A tryptophan on a helix of the yeast nuclear protein STH1/NPS1 stood at one edge of the site studied here, near a cluster of tyrosines and a stretch of charged and polar residues. The binder was a nanobody (VHH), numbered sequentially along its chain rather than by an antibody scheme. Every structure and every verdict on binding below came from computation, not experiment.

Target sequence: GPHMGIFPTVEKLVEEMREQLDEVDSHPRTSIFEKLPSKRDYPDYFKVIEKPMAIDIILKNCKNGTYKTLEEVRQALQTMFENARFYNEEGSWVYVDADKLNEFTDEWFKEHSS

Starting nanobody: QVQLQESGGGLVQPGGSLRLSCAASGDVSSIVELGWYRQSPGKQRELVATIVNDISRPHVYSVKGRFTISRENAKNAWYLQMNSLKPEDTGVYYCHARLWFSGESWGQGTQVTVSS

Folding the sequences together gives this model.
Amino acid sequence: GPHMGIFPTVEKLVEEMREQLDEVDSHPRTSIFEKLPSKRDYPDYFKVIEKPMAIDIILKNCKNGTYKTLEEVRQALQTMFENARFYNEEGSWVYVDADKLNEFTDEWFKEHSS
Amino acid sequence: QVQLQESGGGLVQPGGSLRLSCAASGDVSSIVELGWYRQSPGKQRELVATIVNDISRPHVYSVKGRFTISRENAKNAWYLQMNSLKPEDTGVYYCHARLWFSGESWGQGTQVTVSS
């Protein structure tokens, strides 16, 4: 049924993202993007970021059918990376991870466009 | 800010096991990722293992299948279980945290020496 939809494909995309490592210190570039920060602990983040987004939310929305197309996933990932670049100083490790992951996902969507 | 303190290093014979601990204090809720790095004599520091969201993620490291990172349920301590130790595992082991909004913190390191 429709509940299988794009979820297996996006699961594979996310696992490929998790394999993206920093070239110098080998940290996983996805670490900061896996979940949102706590709203209780970091309310200021949520005051300035209109559409908070994270990998766990993307996977949940694919699994429950909220996202039906890869284009919706691409837009959610783009929002996630743009949030990181907006909130974090250029050149910081979060900013760099957002840029590098965005490059990777741009290439992935080119390969998966019909 | 987060302060990290490693413990559990020491001298161990080849084939032995050792468990390193990393205790965190300060703003510990800011920790997104914790990793163990090591620096062997004459080499650059390298990532050994990392944990994100309480899930250990095996990492590309030179010690295939012998080291495991884990977290205490109390959430202020992390561990590196090192099994089947070899002389080439000798080095200083550092606990490292990545923090929300581009922060990071390093521990002072703990010496591990694997020798007969």
């Amino acid at each position: 049924g429709p509940h299988m939809g794009i979820f297996p494909t996006v699961e594979k995309l996310v696992e490929e993202m998790r394999e993206q490592l920093d070239e110098v210190d080998s940290h996983p570039r996805t670490s900061i993007f896996e979940k949102l920060p706590s709203k209780r602990d970091y309310p200021d983040y949520f005051k300035v970021i209109e559409k908070p987004m994270a990998i766990d939310i993307i996977l949940k929305n694919c699994k429950n059918g909220t996202y039906k197309t890869l284009e919706e996933v691409r837009q959610a990932l783009q929002t996630m990376f743009e949030n990181a670049r907006f909130y974090n100083e250029e050149g910081s490790w979060v900013y760099v991870d957002a840029d590098k992951l965005n490059e990777f996902t741009d290439e992935w969507f080119k390969e998966h466009s019909s | 800010q987060v302060q990290l303190q490693e413990s559990g290093g020491g001298l161990v014979q080849p084939g032995g096991s050792l468990r390193l601990s990393c205790a965190a204090s300060g703003d510990v809720s800011s920790i997104v990722e914790l990793g163990w790095y090591r620096q062997s004599p004459g080499k650059q520091r390298e990532l050994v293992a990392t944990i994100v969201n309480d899930i250990s993620r095996p990492h590309v490291y030179s010690v295939k299948g012998r080291f495991t990172i884990s977290r205490e349920n109390a959430k202020n301590a992390w561990y590196l279980q090192m099994n089947s130790l070899k002389p080439e595992d000798t080095g200083v082991y550092y606990c490292h945290a990545r923090l929300w909004f581009s922060g990071e913190s390093w521990g002072q390191g703990t010496q591990v020496t694997v020798s007969s």

In the starting model, the binder's CDR3 laid W100 and F101 against the target's tyrosine cluster, which comprised Y42, Y45 and Y87. Binder S102 and G103 hydrogen-bonded through the backbone to the target tryptophan, W93, and binder R98 paired with target D25. CDR1 and CDR2 met around target S31. All mutations below were in the binder, and the starting design was the first running best.

Introduced into the binder, S30A/I55R/S102D compromised predicted affinity. In CDR3, S102 had hydrogen-bonded to target N88 and S92. Aspartate bonded to W93 but gave up those two bonds, and neighbouring G103 lost its own bond to W93. CDR1 position 30 still only grazed target Y42, and R55 in CDR2 merely brushed target K35. The disturbed polar network was a plausible cause.

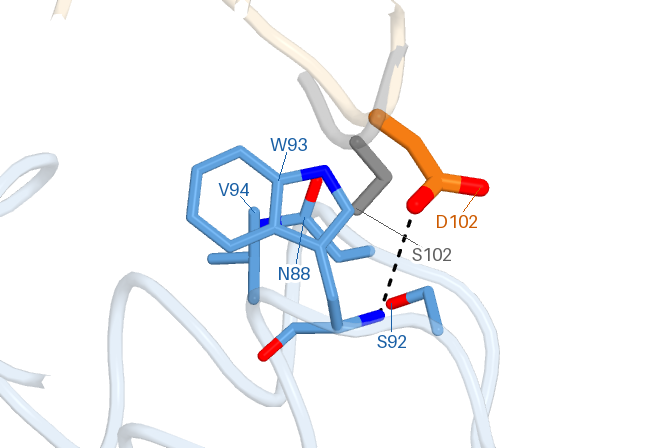
S102D beside target N88, S92, W93 and V94, with the old side chain gray, the new one orange and target residues blue. Only one of the repeated predictions is pictured each time, with dashes for its possible hydrogen bonds; the description keeps to bonds found in a majority of the models.

For N53H/L99M/S102L, the predicted change in binding was a large decrease. No reliable pose emerged, so only the old contacts offered clues. N53 in CDR2 had rested on target K35, and L99 in CDR3 had hardly reached the target. Leucine at 102 could not have supplied serine's side-chain hydrogen bonds.

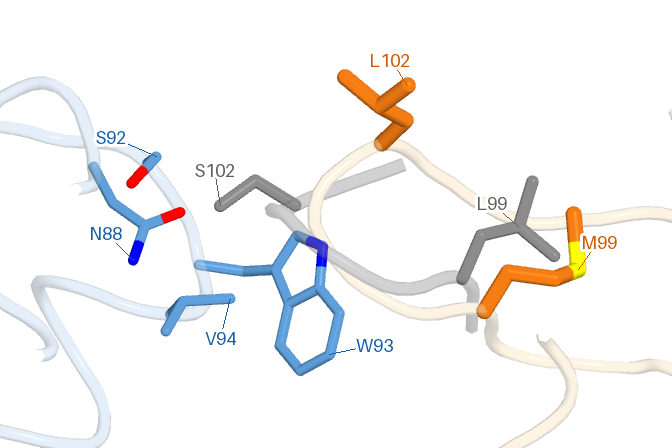
S102L and L99M with target N88, S92, W93 and V94.

Against the running best, D27E/R57H/S102H lost heavily on predicted affinity. In CDR2, R57 had formed a salt bridge with target E34, whereas histidine only leaned on target R18. H102 scarcely met W93, and both its position's hydrogen bonds and that of G103 disappeared. In CDR1, E27 gave up a faint touch on target Y42. Polar anchors in separate loops had gone together.

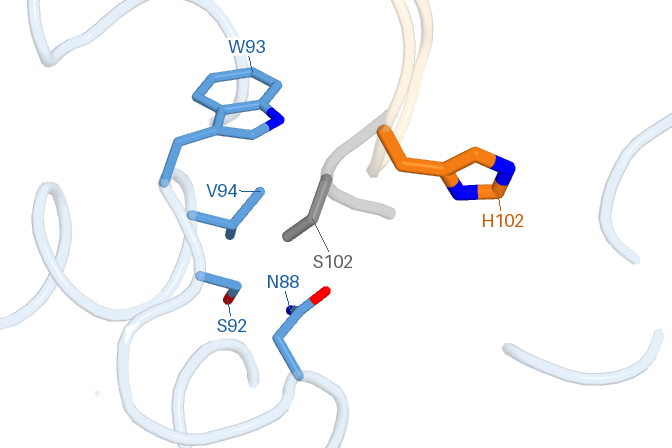
S102H near target N88, S92, W93 and V94.

With R98W/F101E, the binder was expected to bind much less strongly. The complex could not be modelled with confidence. R98 had bridged to target D25 and hydrogen-bonded to target H27, while F101 had packed against target P37 and the tyrosines. Removing a paired charge and putting a carboxylate in an aromatic patch could each have been costly.

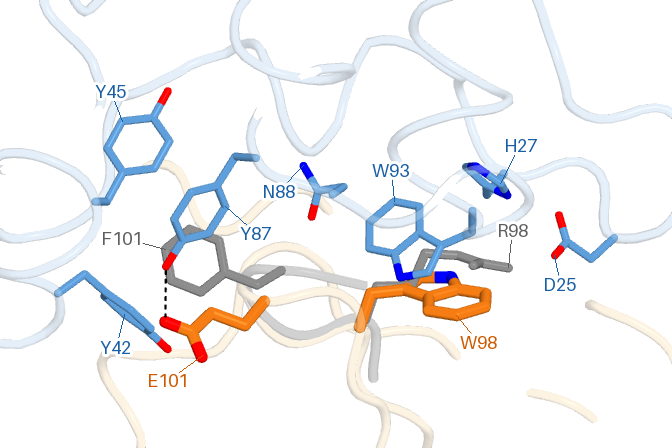
F101E and R98W among target D25, H27, Y42, Y45, Y87 and W93.

N53R/S102L/G103S gave a severely compromised predicted affinity. The mutant had no dependable pose. Arginine at 53 would have brought positive charge near target K35, leucine again removed the hydroxyl at 102, and serine added a side chain where G103 had bonded to W93. Their effects could not be separated.

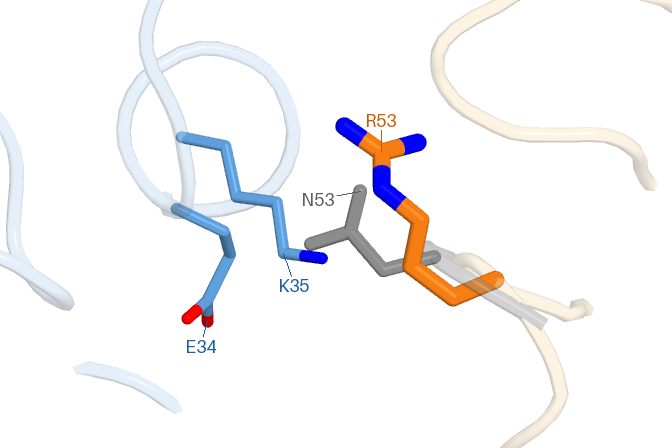
N53R, laid onto the earlier design's pose, beside target E34 and K35.

The computed effect of V32N/R57Y/R98N was a steep decrease in binding. Its placement on the target was uncertain. Binder V32 in CDR1 had packed on target S31 and I32, a contact probably less suited to polar asparagine. Neither arginine's replacement could keep its salt bridge, to target E34 from 57 or to D25 from 98.

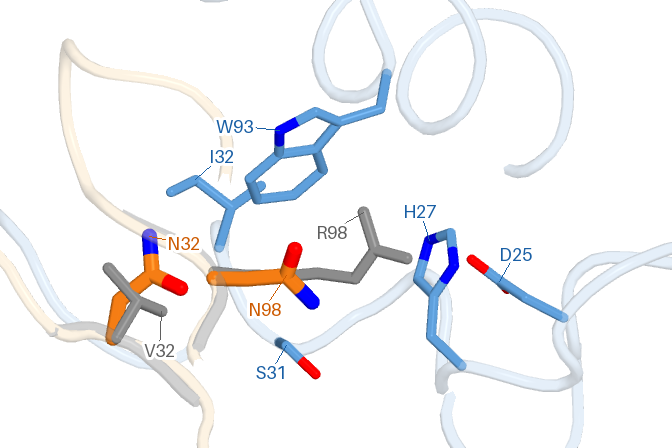
V32N and R98N, overlaid on the earlier pose, with target D25, H27, S31, I32 and W93.

The R57T/F101L/G103D mutant lost to the running best by a wide margin in predicted affinity. T57 made no lasting contact in place of the salt bridge. L101 kept target Y42 and Y87 but left P37 and Y45, and D103 only skimmed W93, without the backbone bond. Binder S102, though unchanged, lost its bonds to target N88 and S92, suggesting that it depended on the surrounding loop.

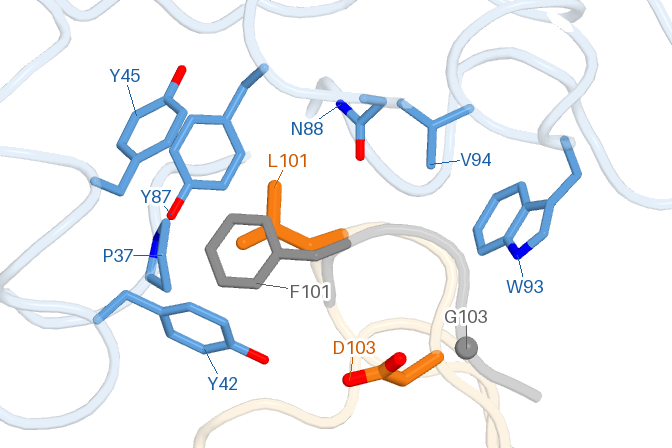
F101L and G103D with target P37, Y42, Y45, Y87, N88 and W93.

Given F101P/G103R, the binder was predicted to bind more strongly. Proline retained only target Y87 from phenylalanine's contacts, while R103 preserved the backbone bond to W93. Binder W100 gained target Y45 but left L36, and S102 gained packing on V94 while losing its bond to S92. The contacts did not clearly explain the gain, although proline may have stiffened the loop in a useful shape. This mutant became the running best.

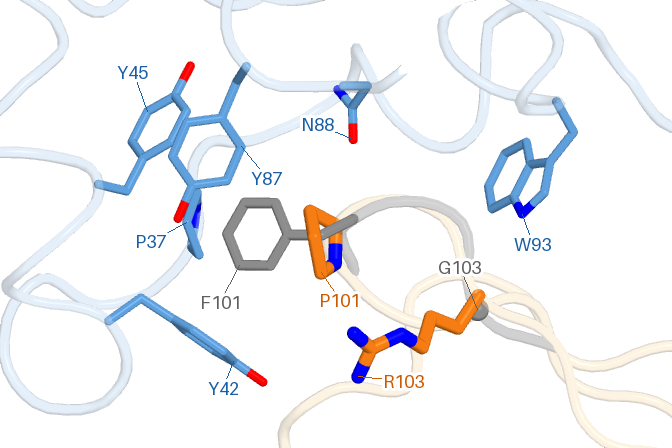
F101P and G103R against target P37, Y42, Y45, Y87 and W93.

Introducing I55R/P58I/W100F greatly improved predicted affinity. F100 kept tryptophan's contacts with target I32, P37, Y42 and Y45 and added Y87, so the smaller ring perhaps fitted the hydrophobic pocket better. I55 had made no persistent contact, but R55 formed a salt bridge with target E15 and packed on R18 despite their like charges. Binder R57 now paired with target E19. Position 58 in CDR2 stayed off the interface.

No single mutation could take the credit, and I55R had earlier appeared in a losing mutant without reaching E15. All these mutations were carried forward in the new running best.

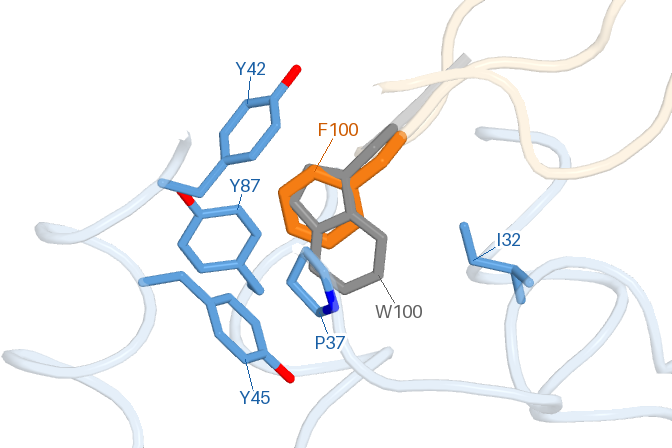
W100F among target I32, P37, Y42, Y45 and Y87.

For R57Y/F100L, the calculation returned a large decrease in binding. No trustworthy pose was found. Tyrosine could not replace the salt bridge from R57 to target E19, and leucine lacked the flat aromatic face that F100 had offered the tyrosines.

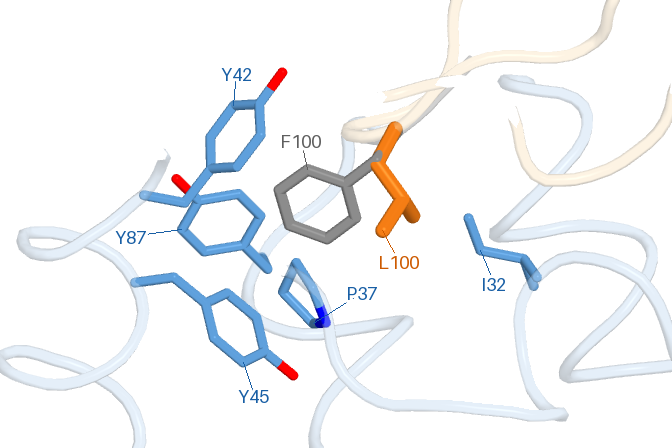
F100L, superimposed on the earlier pose, with target I32, P37, Y42, Y45 and Y87.

Set against the running best, N53D/F100V/R103P fell far behind on predicted affinity. Its binding mode was unresolved. Valine was probably too short to span the pocket around F100, and proline, lacking a backbone NH, may have disrupted the bond from 103 to target W93. Any attraction between D53 and target K35 did not rescue the combination.

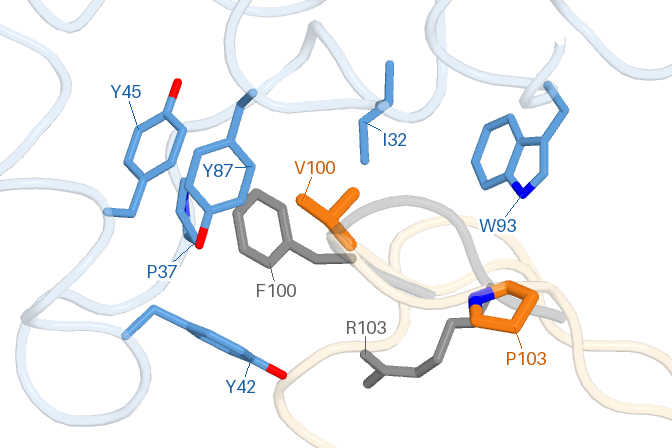
F100V and R103P, placed on the earlier pose, with target I32, P37, Y42, Y45, Y87 and W93.

Carrying V32L/E104V, the nanobody was expected to bind far less strongly. L32 kept target I32 but lost the packing valine had made on S31, and framework L47 left target H27. Position 104 in CDR3 only brushed W93 before and after. These modest changes did not account for so large a drop.

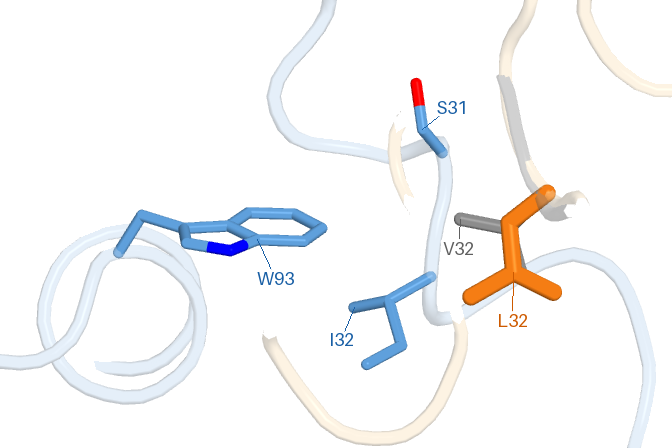
V32L beside target S31, I32 and W93.

D27L/E33H/P101Y left predicted affinity badly compromised. Leucine gave up the hydrogen bond that binder D27 by then made to target Y42. In CDR1, H33 kept glutamate's bond to target S31 and packed on H27 and W93. Y101 reached P37 and the whole tyrosine cluster, where proline had met only Y87. However, the pose shifted and binder V52 left target S31, so the extra ring may have crowded the pocket already holding F100.

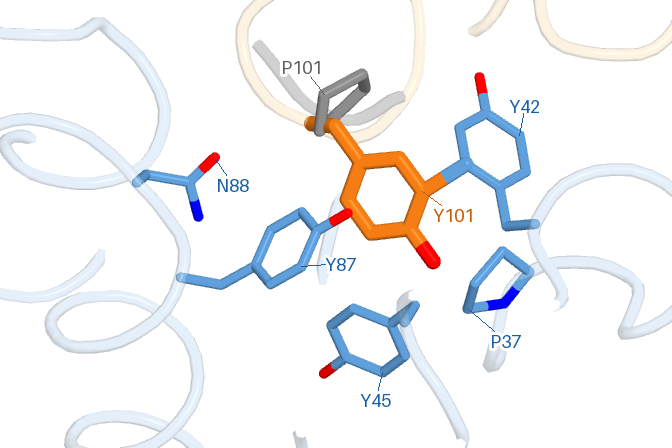
P101Y with target P37, Y42, Y45, Y87 and N88.

The modelled change for V52I/P101K/R103K was a sharp decrease in binding. The mutant could not be placed confidently. Isoleucine added bulk where V52 in CDR2 had packed on target S31, and K101 exchanged a rigid ring against Y87 for a flexible, charged chain. K103 could in principle have kept the backbone bond to W93.

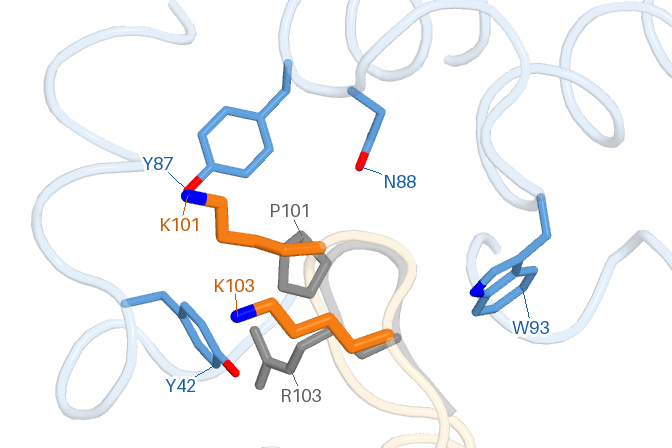
P101K and R103K near target Y42, Y87, N88 and W93.

Compared with the running best, E33R/R55S/L99N lost substantially on predicted affinity. No convincing complex was obtained. R33 reversed the charge of a residue hydrogen-bonded to target S31, and S55 could not form the salt bridge to E15. L99 had hardly contacted the target, so any effect there may have been on loop shape.

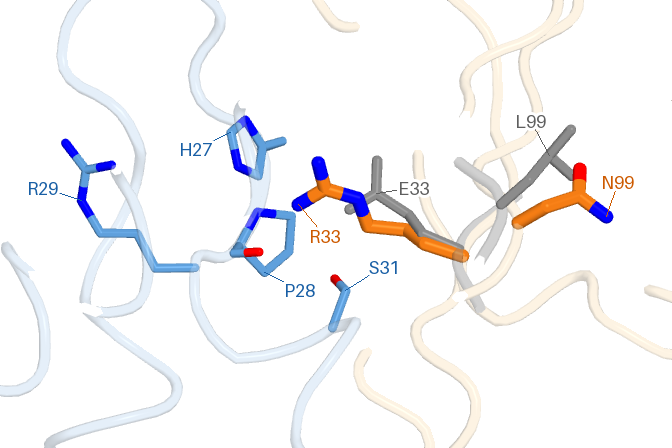
E33R and L99N, set onto the earlier pose, with target H27, P28, R29 and S31.

Mutated to S30Q/R57K/S102W, the binder was predicted to bind much more weakly. The pose was again unreliable. S30 had been marginal to the interface. K57 kept the charge but lacked the guanidinium group of R57, which had engaged target E19 and the R18 backbone. Tryptophan was probably too bulky for serine's place among target S92, W93 and V94.

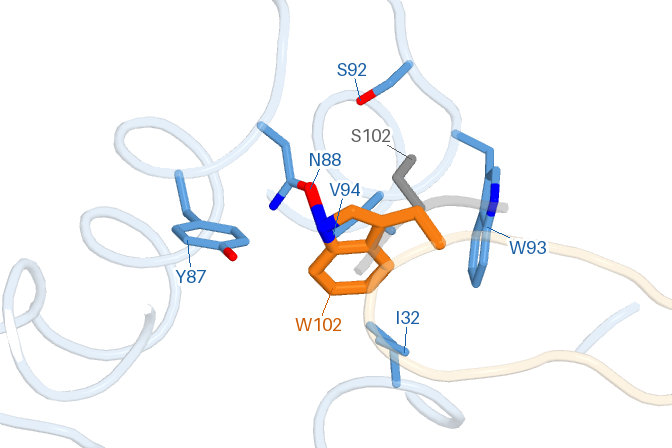
S102W with target I32, Y87, N88, S92, W93 and V94.

The best design overall was I55R/P58I/W100F/F101P/G103R, with a confidently modelled interface and predicted binding far better than that of the start.

Final nanobody: QVQLQESGGGLVQPGGSLRLSCAASGDVSSIVELGWYRQSPGKQRELVATIVNDRSRIHVYSVKGRFTISRENAKNAWYLQMNSLKPEDTGVYYCHARLFPSRESWGQGTQVTVSS

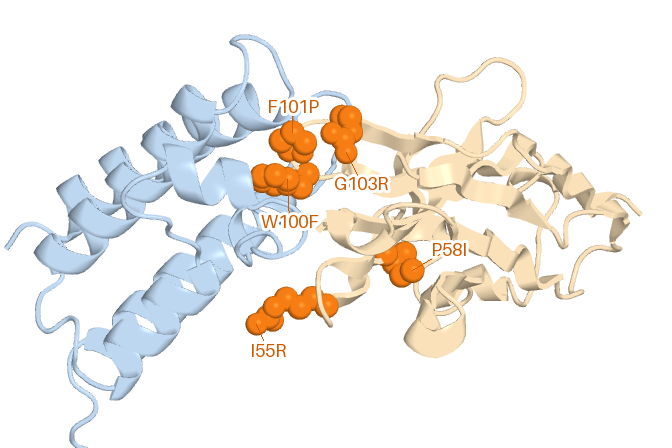
The final complex, with the target pale blue, the binder pale orange and side chains that differ from the start as orange spheres.

Because mutations always came in groups, the preferences at single positions remained inferences. The predictions favored a phenylalanine at binder 100 in the pocket of target I32, P37, Y42, Y45 and Y87, with a compact proline at 101. They favored a small hydroxyl side chain at 102 and arginine at 103, both holding target W93 through backbone bonds. Arginines at 55, 57 and 98 met target E15, E19 and D25, while binder V32, E33 and V52 fitted around target S31 and binder D27 bonded to Y42.

The predictions disfavored mutants that replaced S102, R57 or R98, put an aliphatic residue at 100, placed a charge at 101, or added a second aromatic ring there beside F100.